# Design review: an antibody Fv against a Streptomyces carrier domain-containing protein

The target is a carrier domain-containing protein from Streptomyces sp. CB02959.

Target sequence: MNSVEDLCGVIGGKITWGRGEDPQQLTADTPLLEMGLLDSLAIMEIISALANEHDVELPDTEVVAANFRTPKALWAVIEGLSAGARK

Starting Fv, with heavy (H:) and light (L:) chains each numbered sequentially: VH: QVQLVQSGGEVKKPGASVKVSCKASGYTFSLHALSWVRQAPGQGLEWMGWINAFFGKPNYEQKFQGRVTMTTDTSTGTAYMELRSLTSDDTAVYYCARVLPNFNLKDVPHAMDVWGQGTTVTVSS VL: DIQLTQSPDSLAVSLGERATINCKSSQSLFSSNSKKNNLAWYQQKPGQPPKLLIYWASTRASGVPDRFSGSGSGTDFTLTISSLQAEDVAVYYCQQSLSNPVTFGGGTKVDIK

Computed backbone of the complex, before any changes:
């Protein structure tokens, strides 16, 4: 996982778009929660994909609204894990 | 194994407050709402409110509005319910209960699949 | 507020016989969004917390024996224990979660005759 754009790809693959809505490309600033794009299942699938496909272990304590508000917010947490998880 | 463990029983005088804790384990805490339900001796179940753990947003039953505060601490996976201005009518067993998952994080409560062991609060002079 | 009325208040049933508990709602519990009836059933034994048996009127919770079944729709719901066992002696509650505030029925005590 090397960029917020990579994270947008992971998130975009797990969200459920409403009926009659066209899937849109996510950006770092997409207001995921405000737009109602995330539910419990989507969040669980994002977490699983990060762990299994991208070797990113998101602590349960970081699974909070502030960190899922936008892809940029979640990316900041992921960057913090890399900086703290030396060696 | 999903588990809710509550703080121990308490004896209070009228006018005091009580704060009951509910420590969750075995699941991702923020992805389930928690309800608080009480049961007076020999009586049925009374819903007090619930807290959306993801947003930290409570919803209180009108009877308790202004007297109850429900909070969460996601760093410890613990929910709290504080009831103020206690009277003898508040003598009850207080339960926390995990709400079944809902596909909408903003949505209303569902059934309650895991219950804490209960905390007995006795209010007497 | 949605009121739930359980009947009977208590019943005594011989071991191995069928127990039937009714719950009537003051308004329909059907949600057009979920296509489900938002009614649950709980079992509570003395000194224990409630245990979820049934949700969505008829869906059995994990680990609940097949002898427990839920039925009904709209305003009228039934919990059936097809062959009562000694460990089924308890108080049973219905609960609606269609709208806030969440409300419970008054309970039905089941005993062995």
């Amino acid at each position: 996982m090397n960029s917020v754009e990579d994270l947008c790809g992971v998130i975009g693959g797990k969200i459920t778009w409403g009926r009659g809505e066209d899937p849109q490309q996510l950006t770092a600033d997409t207001p995921l929660l405000e737009m109602g794009l995330l539910d419990s299942l989507a969040i669980m699938e994002i977490i699983s994909a990060l762990a299994n496909e991208h070797d990113v272990e998101l602590p349960d304590t970081e699974v909070v609204a502030a960190n899922f508000r936008t892809p940029k917010a979640l990316w900041a947490v992921i960057e913090g894990l890399s900086a703290g998880a030396r060696k | 194994q999903v588990q809710l463990v509550q703080s121990g029983g308490e004896v209070k005088k009228p006018g005091a407050s009580v704060k009951v804790s509910c420590k969750a384990s075995g699941y991702t805490f923020s992805l389930h709402a928690l309800s608080w339900v009480r049961q007076a001796p020999g009586q049925g179940l009374e819903w007090m409110g619930w807290i959306n753990a993801f947003f930290g947003k409570p919803n209180y039953e009108q009877k308790f509005q202004g007297r109850v505060t429900m909070t969460t601490d996601t760093s410890t996976g613990t929910a709290y319910m504080e009831l103020r201005s206690l009277t003898s009518d508040d003598t009850a067993v207080y339960y926390c209960a995990r709400v079944l998952p809902n596909f909408n994080l903003k949505d209303v409560p569902h059934a309650m699949d895991v219950w804490g062991q209960g905390t007995t609060v006795t209010v007497s002079s | 507020d949605i009121q739930l009325t359980q009947s009977p208040d208590s019943l005594a049933v011989s071991l191995g016989e069928r127990a039937t508990i009714n719950c009537k709602s003051s308004q329909s519990l059907f949600s057009s969004n979920s296509k489900k009836n938002n009614l649950a059933w709980y079992q509570q034994k003395p000194g224990q917390p409630p245990k979820l048996l049934i949700y969505w009127a008829s869906t059995r919770a994990s680990g609940v024996p097949d002898r427990f079944s839920g039925s009904g729709s709209g305003t009228d719901f039934t919990l059936t224990i097809s062959s009562l066992q000694a460990e089924d002696v308890a108080v049973y509650y219905c609960q609606q979660s269609l709208s806030n505030p969440v409300t419970f029925g008054g309970g039905t005590k089941v005993d062995i005759k």

All structures and binding outcomes here are computer predictions, not measurements.

## Round 1: H:Y27H and H:F103G

H:Y27H with H:F103G is predicted to destabilize the complex relative to the starting design, which remains the incumbent. H:Phe103 in CDR-H3 rests against target Asp39 and Leu41, while H:Tyr27 in CDR-H1 only grazes target Asp60. Glycine removes the ring that makes the larger contact, but the variant has no reliable pose, and either replacement could be responsible.

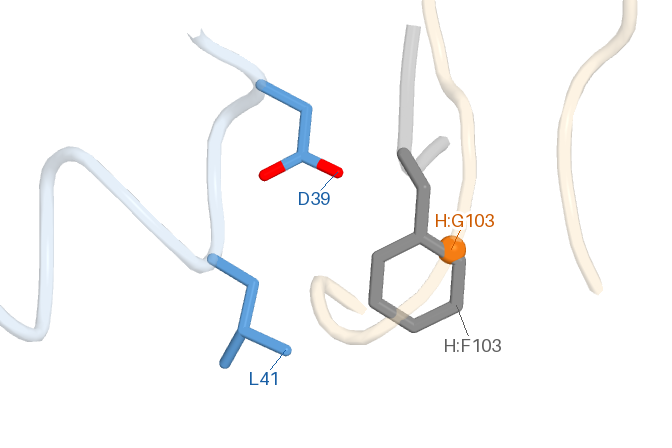
H:F103G beside target Asp39 and Leu41, with the old side chain in gray, the new residue in orange and the target in blue. Here and below, any dashes link polar atoms that lie close in one sampled model; the text counts only contacts that most of the models share.

## Round 2: H:S30N and H:F54L

Pairing H:S30N with H:F54L gives a less stable predicted complex. In the incumbent, H:Ser30 in CDR-H1 hydrogen-bonds to the backbone of target Val63. H:Phe54 in CDR-H2 sits among target Leu33, Ile43, Val63, Val64, Ala65 and Phe68. Leucine may fill this hydrophobic patch less fully than a phenyl ring, though the variant cannot be placed with confidence.

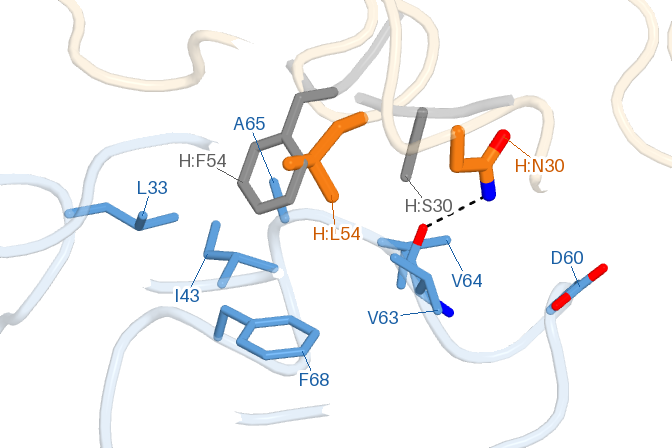
H:F54L and H:S30N with target Leu33, Ile43, Asp60, Val63, Val64, Ala65 and Phe68.

## Round 3: H:T28I and H:F54N

H:T28I and H:F54N together are predicted to destabilize the complex. H:Thr28 in CDR-H1 lies against target Asp60 and Val63. The new contacts are uncertain, but the likelier cost is at H:Phe54, where a small polar amide replaces a ring surrounded by nonpolar side chains.

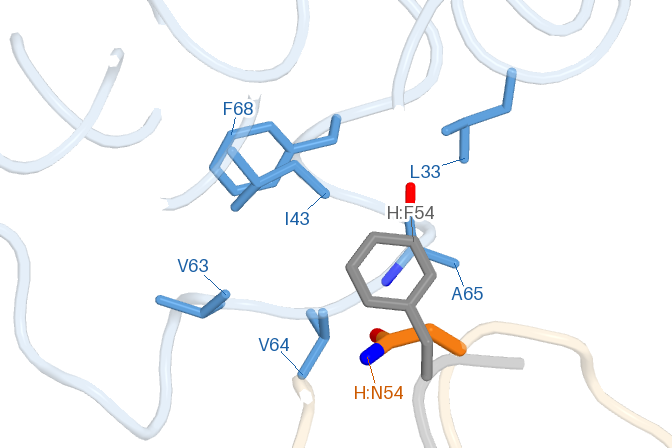
H:F54N laid onto the earlier pose, with target Leu33, Ile43, Val63, Val64, Ala65 and Phe68.

## Round 4: H:T28I and H:N102S

Combining H:T28I with H:N102S is predicted to stabilize the complex, and this variant becomes the incumbent. H:Ile28 keeps threonine's contacts with target Asp60 and Val63, and its extra nonpolar surface may suit the valine. H:Ser102 in CDR-H3 brushes target Ser40, as asparagine does, while H:Phe103 loosens its contact with target Asp39. Neither replacement can be credited alone.

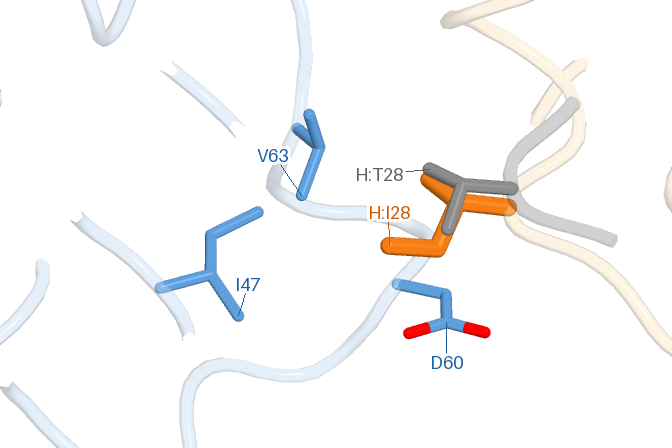
H:T28I with target Ile47, Asp60 and Val63.

## Round 5: H:S30A, H:F55R and H:F103L

With H:S30A, H:F55R and H:F103L, predicted stability falls below the incumbent's, and the binder adopts a different pose. The bond from H:Ser30 to target Val63 disappears, and H:Ala30 instead meets target Ser40, hydrogen-bonding through backbone. H:Arg55 in CDR-H2 trades phenylalanine's contact with target Ala65 for a salt bridge to target Asp60. H:Leu103 skims target Ala66 and Asn67 instead of Asp39. These new interactions apparently do not make up for the original arrangement.

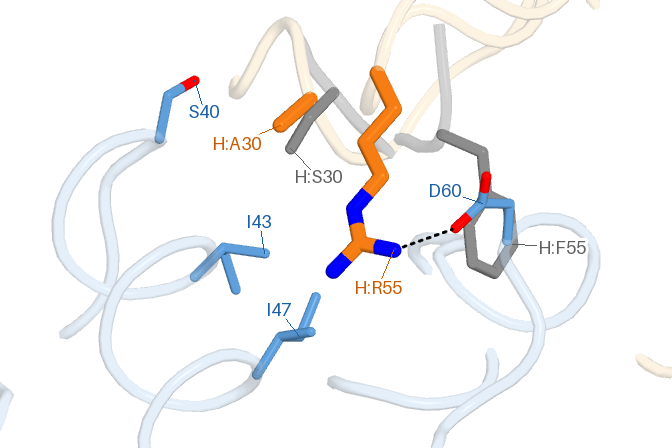
H:F55R and H:S30A with target Ser40, Ile43, Ile47 and Asp60, the old binder laid onto the new pose.

## Round 6: H:I28F, H:S30D and H:F54W

H:I28F, H:S30D and H:F54W are predicted to destabilize the complex severely, leaving no dependable pose. All three original residues touch target Val63. Two larger rings may crowd that area, and aspartate cannot donate a hydrogen bond as the serine hydroxyl can.

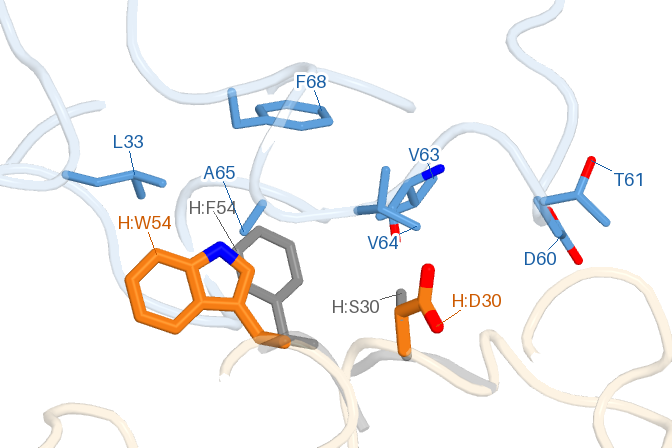
H:F54W and H:S30D laid onto the earlier pose, with target residues including Leu33, Asp60, Val63 and Phe68.

## Round 7: H:F55I, H:P101T, H:S102L and H:L105N

The set H:F55I, H:P101T, H:S102L and H:L105N is expected to destabilize the complex. H:Leu105 in CDR-H3 covers target Leu38, Asp39, Ser40 and Ile43. Asparagine keeps Asp39 and hydrogen-bonds to Ser40, but gives up both hydrophobic partners. H:Ile55 scarcely reaches target Ala65, H:Thr101 gains a faint contact with target Ser40, and H:Leu102 loses one. Lost nonpolar packing plausibly outweighs the added hydrogen bond.

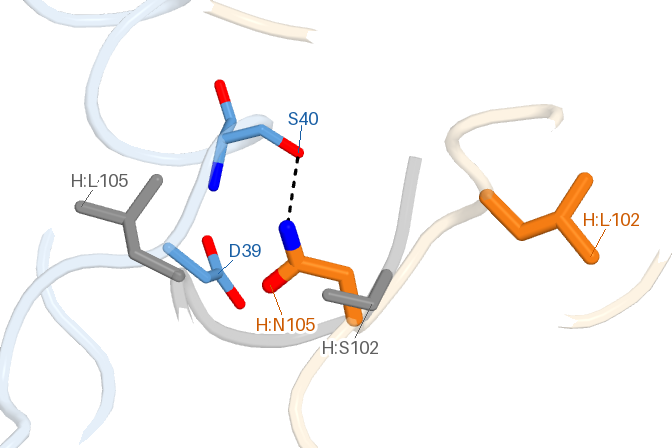
H:L105N and H:S102L with target Asp39 and Ser40, the old binder laid onto the new pose.

## Round 8: H:L31I and H:F103L

H:L31I with H:F103L brings a large predicted destabilization. H:Leu31 in CDR-H1 nestles against target Ile43, Met44 and Val63, whereas H:Phe103 only grazes target Asp39. No trustworthy pose emerges, but isoleucine branches closer to the backbone and may fit poorly despite being similarly hydrophobic.

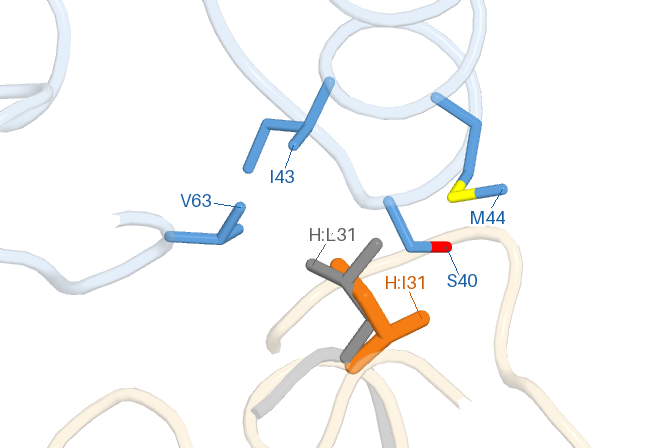
H:L31I with target Ser40, Ile43, Met44 and Val63.

## Round 9: H:H32R, H:F54A and H:N104D

Together, H:H32R, H:F54A and H:N104D are predicted to destabilize the complex greatly. H:His32 in CDR-H1 has no persistent target contact, and H:Asn104 in CDR-H3 lightly touches target Asp39. With the new pose unresolved, the main suspect is alanine, which would leave the hydrophobic patch under H:Phe54 largely uncovered. H:Asp104 might also repel target Asp39.

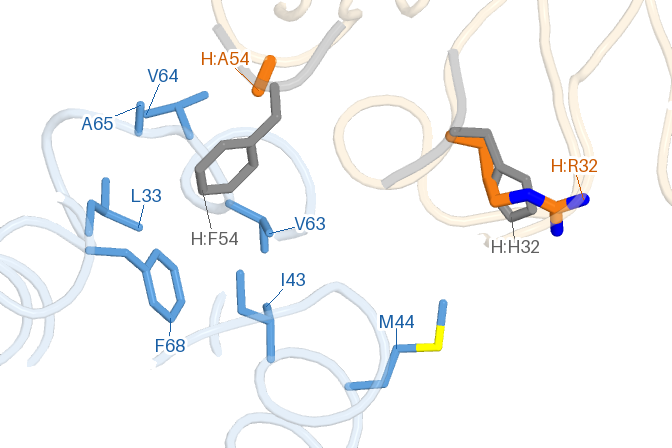
H:F54A and H:H32R laid onto the earlier pose, with target residues including Leu33, Ile43, Met44 and Phe68.

## Round 10: H:L31Q and H:F55L

Under H:L31Q and H:F55L, the modelled complex is far less stable and its geometry is uncertain. Glutamine would bring a polar amide to target Ile43, Met44 and Val63, whose side chains offer it little hydrogen bonding. Shrinking H:Phe55 may also weaken the contact with target Ala65.

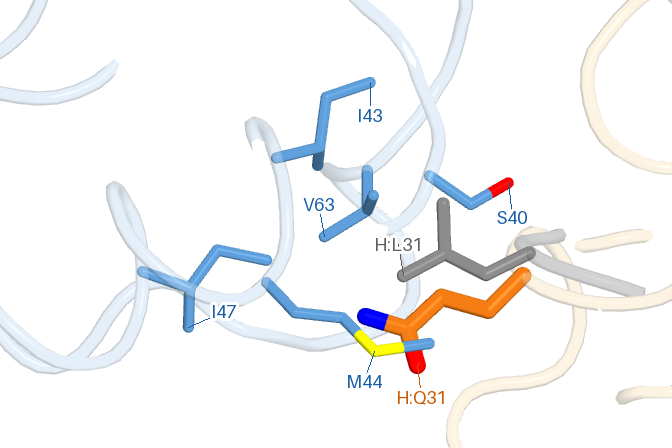
H:L31Q laid onto the earlier pose, with target Ser40, Ile43, Met44, Ile47 and Val63.

## Round 11: H:S30I and H:F55W

H:S30I plus H:F55W is predicted to destabilize the complex sharply. Isoleucine lacks the hydroxyl that ties H:Ser30 to the backbone of target Val63, and tryptophan adds bulk where H:Phe55 meets target Ala65. Either could upset the fit, and there is no reliable pose to distinguish them.

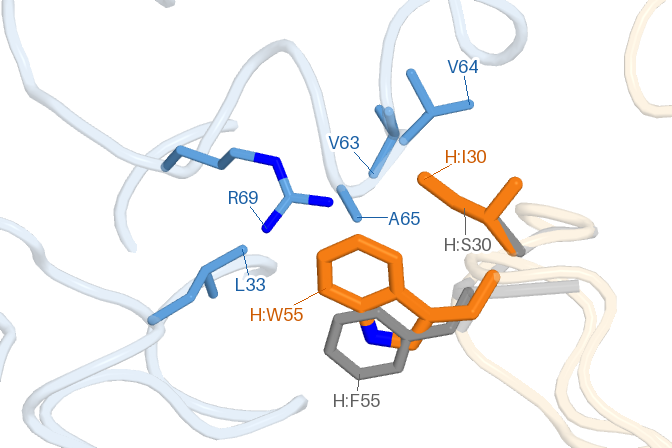
H:F55W and H:S30I laid onto the earlier pose, with target Leu33, Val63, Val64, Ala65 and Arg69.

## Round 12: H:G56D, H:F103G and H:N104S

H:G56D, H:F103G and H:N104S are predicted to stabilize the complex, and all three are carried forward. Neither glycine nor aspartate at position 56 in CDR-H2 holds a target contact. H:Gly103 and H:Ser104 graze target Asp39 like their predecessors, and framework residue H:Thr74 loses its contact with target Val64. These contacts do not explain the gain. The result does suggest that the H:Phe103 ring, also removed in round 1, is dispensable in this background.

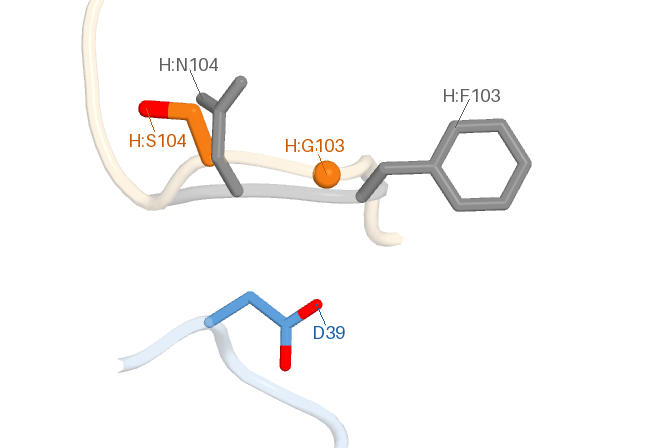
H:F103G and H:N104S with target Asp39.

## Round 13: H:I28Y, H:S30F, H:G103L and H:L105M

Introducing H:I28Y, H:S30F, H:G103L and H:L105M strongly destabilizes the predicted complex, and the binder finds no settled position. Two aromatic rings would have to fit near target Val63, with the serine hydrogen bond gone. Methionine may also disturb the fit of H:Leu105 against target Leu38, Asp39, Ser40 and Ile43, while H:Leu103 adds bulk at a marginal contact with Asp39.

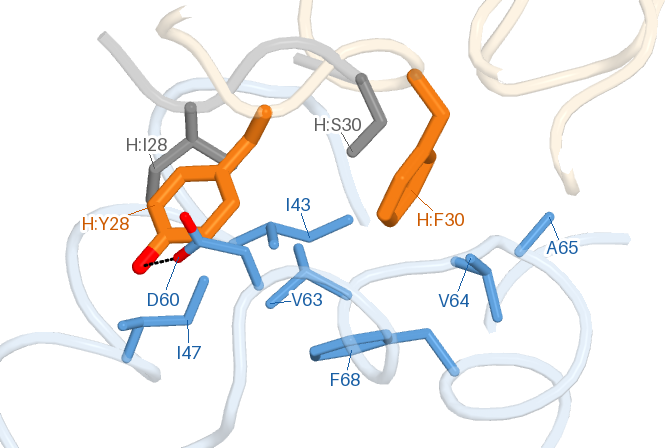
H:I28Y and H:S30F with target residues including Ile43, Ile47, Asp60 and Val63.

## Round 14: H:L31Y and H:S102D

H:L31Y and H:S102D are predicted to destabilize the complex by a wide margin. H:Ser102 has no lasting target contact in the incumbent, so suspicion falls mainly on tyrosine, which may be too large for leucine's place against target Ile43, Met44 and Val63. The pose is too uncertain to confirm this.

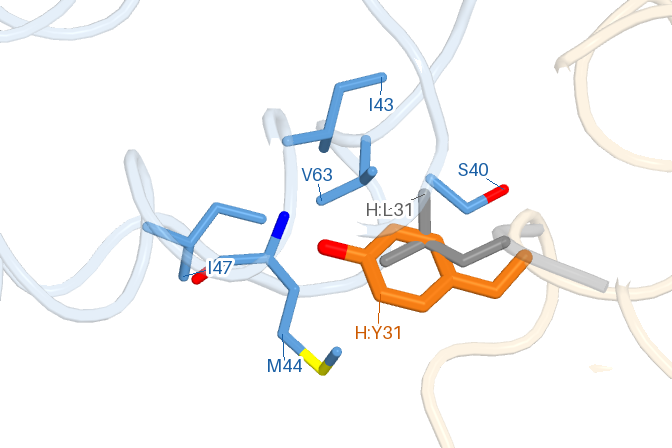
H:L31Y with target Ser40, Ile43, Met44, Ile47 and Val63.

## Round 15: H:I28T and H:F54W

For H:I28T with H:F54W, the prediction is a much less stable complex without a dependable pose. In the incumbent, H:Phe54 has a backbone-to-backbone hydrogen bond with target Ala65 as well as its hydrophobic contacts. H:Thr28 is compatible with target Asp60 and Val63 in the starting design, so the bulkier indole is the more probable cause, consistent with round 6.

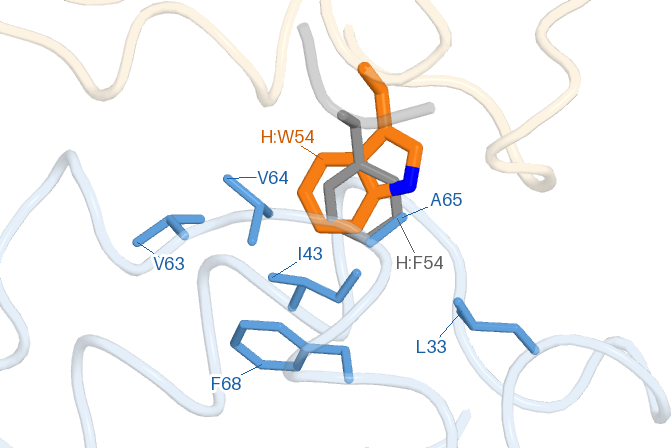
H:F54W with target Leu33, Ile43, Val63, Val64, Ala65 and Phe68.

## Round 16: H:P101E and H:K106E

The CDR-H3 replacements H:P101E and H:K106E are predicted to stabilize the complex, and both enter the incumbent. Where proline only brushes target Ser40, H:Glu101 lies against it and forms a hydrogen bond, a natural pairing of carboxylate and serine. Neither H:Lys106 nor H:Glu106 makes a steady target contact. Elsewhere, H:Thr74 regains target Val64 and H:Leu105 loses target Ser40. The new bond is a plausible contributor, though the added negative charge may also matter.

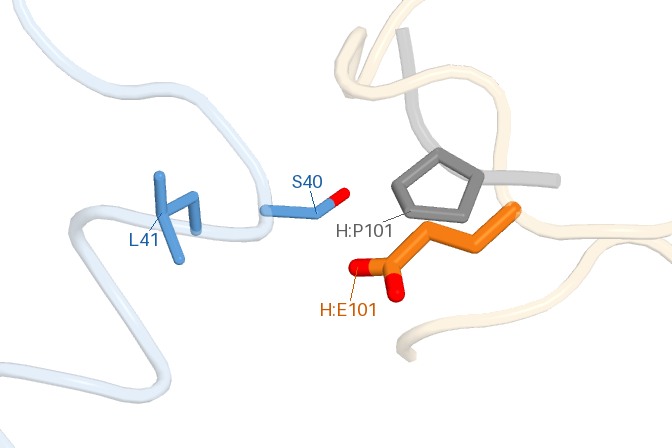
H:P101E with target Ser40 and Leu41.

## Round 17: H:H32R, H:P58T, H:V99T and L:S99E

H:H32R, H:P58T, H:V99T and L:S99E yield a more stable predicted complex and are kept. They lie in CDR-H1, CDR-H2, CDR-H3 and CDR-L3 respectively, and none holds a target contact before or after. H:Leu105 recovers target Ser40, while H:Ile28 loses a contact with target Met44 and H:Thr74 loses target Val64. The contacts leave the gain unexplained, and an indirect effect on loop shape is only a possibility.

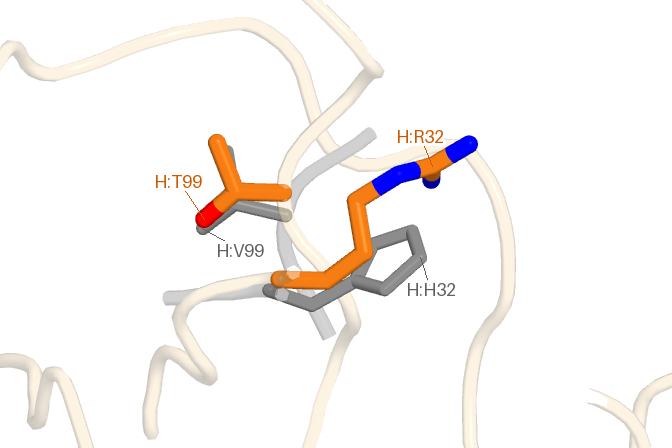
H:H32R and H:V99T, with no target residue close enough to be drawn.

## The resulting design

The round 17 variant is the best overall, with a complex predicted to be far more stable than the starting one. It carries H:T28I, H:H32R, H:G56D, H:P58T, H:V99T, H:P101E, H:N102S, H:F103G, H:N104S, H:K106E and L:S99E, and its interface is modelled with confidence.

Final sequence: VH: QVQLVQSGGEVKKPGASVKVSCKASGYIFSLRALSWVRQAPGQGLEWMGWINAFFDKTNYEQKFQGRVTMTTDTSTGTAYMELRSLTSDDTAVYYCARTLESGSLEDVPHAMDVWGQGTTVTVSS VL: DIQLTQSPDSLAVSLGERATINCKSSQSLFSSNSKKNNLAWYQQKPGQPPKLLIYWASTRASGVPDRFSGSGSGTDFTLTISSLQAEDVAVYYCQQSLENPVTFGGGTKVDIK

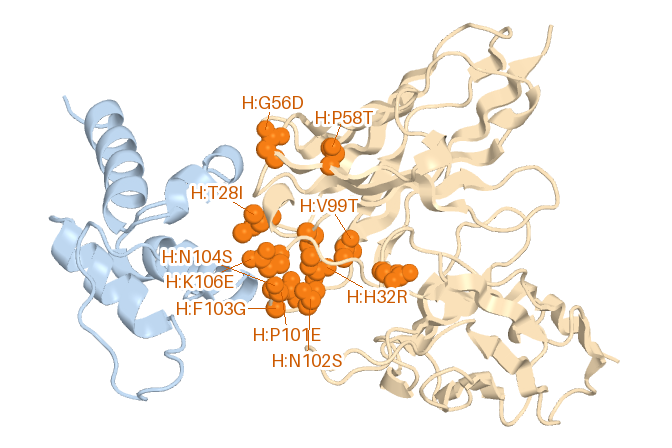
The whole final complex, with the target in pale blue, the binder in pale orange and side chains that differ from the start as orange spheres.

## What this target wants from a binder

The predictions favor a closely fitted hydrophobic interface carried by the heavy chain. At its center, H:Phe54 covers target Leu33, Ile43, Val63, Val64, Ala65 and Phe68 and shares a backbone hydrogen bond with Ala65. Around it, they favor H:Leu31 against target Ile43 and Val63, the small hydroxyl of H:Ser30 at the Val63 backbone, aliphatic H:Ile28 against target Asp60 and Val63, and aromatic H:Phe55 on target Ala65.

In CDR-H3, they favor a hydrogen-bonding partner for target Ser40, supplied by H:Glu101, and nonpolar H:Leu105 across target Asp39, Ser40 and Ile43. Small residues suffice at heavy positions 102 to 104.

The changes to avoid are those that alter the size, shape or polarity of H:Ser30, H:Leu31, H:Phe54, H:Phe55 or H:Leu105, or that put an aromatic ring in place of H:Ile28. Every variant with such a change is predicted to destabilize the complex, although replacements always come in groups, so each individual preference is an inference. The predicted gains come from keeping that core intact and adjusting the positions around it.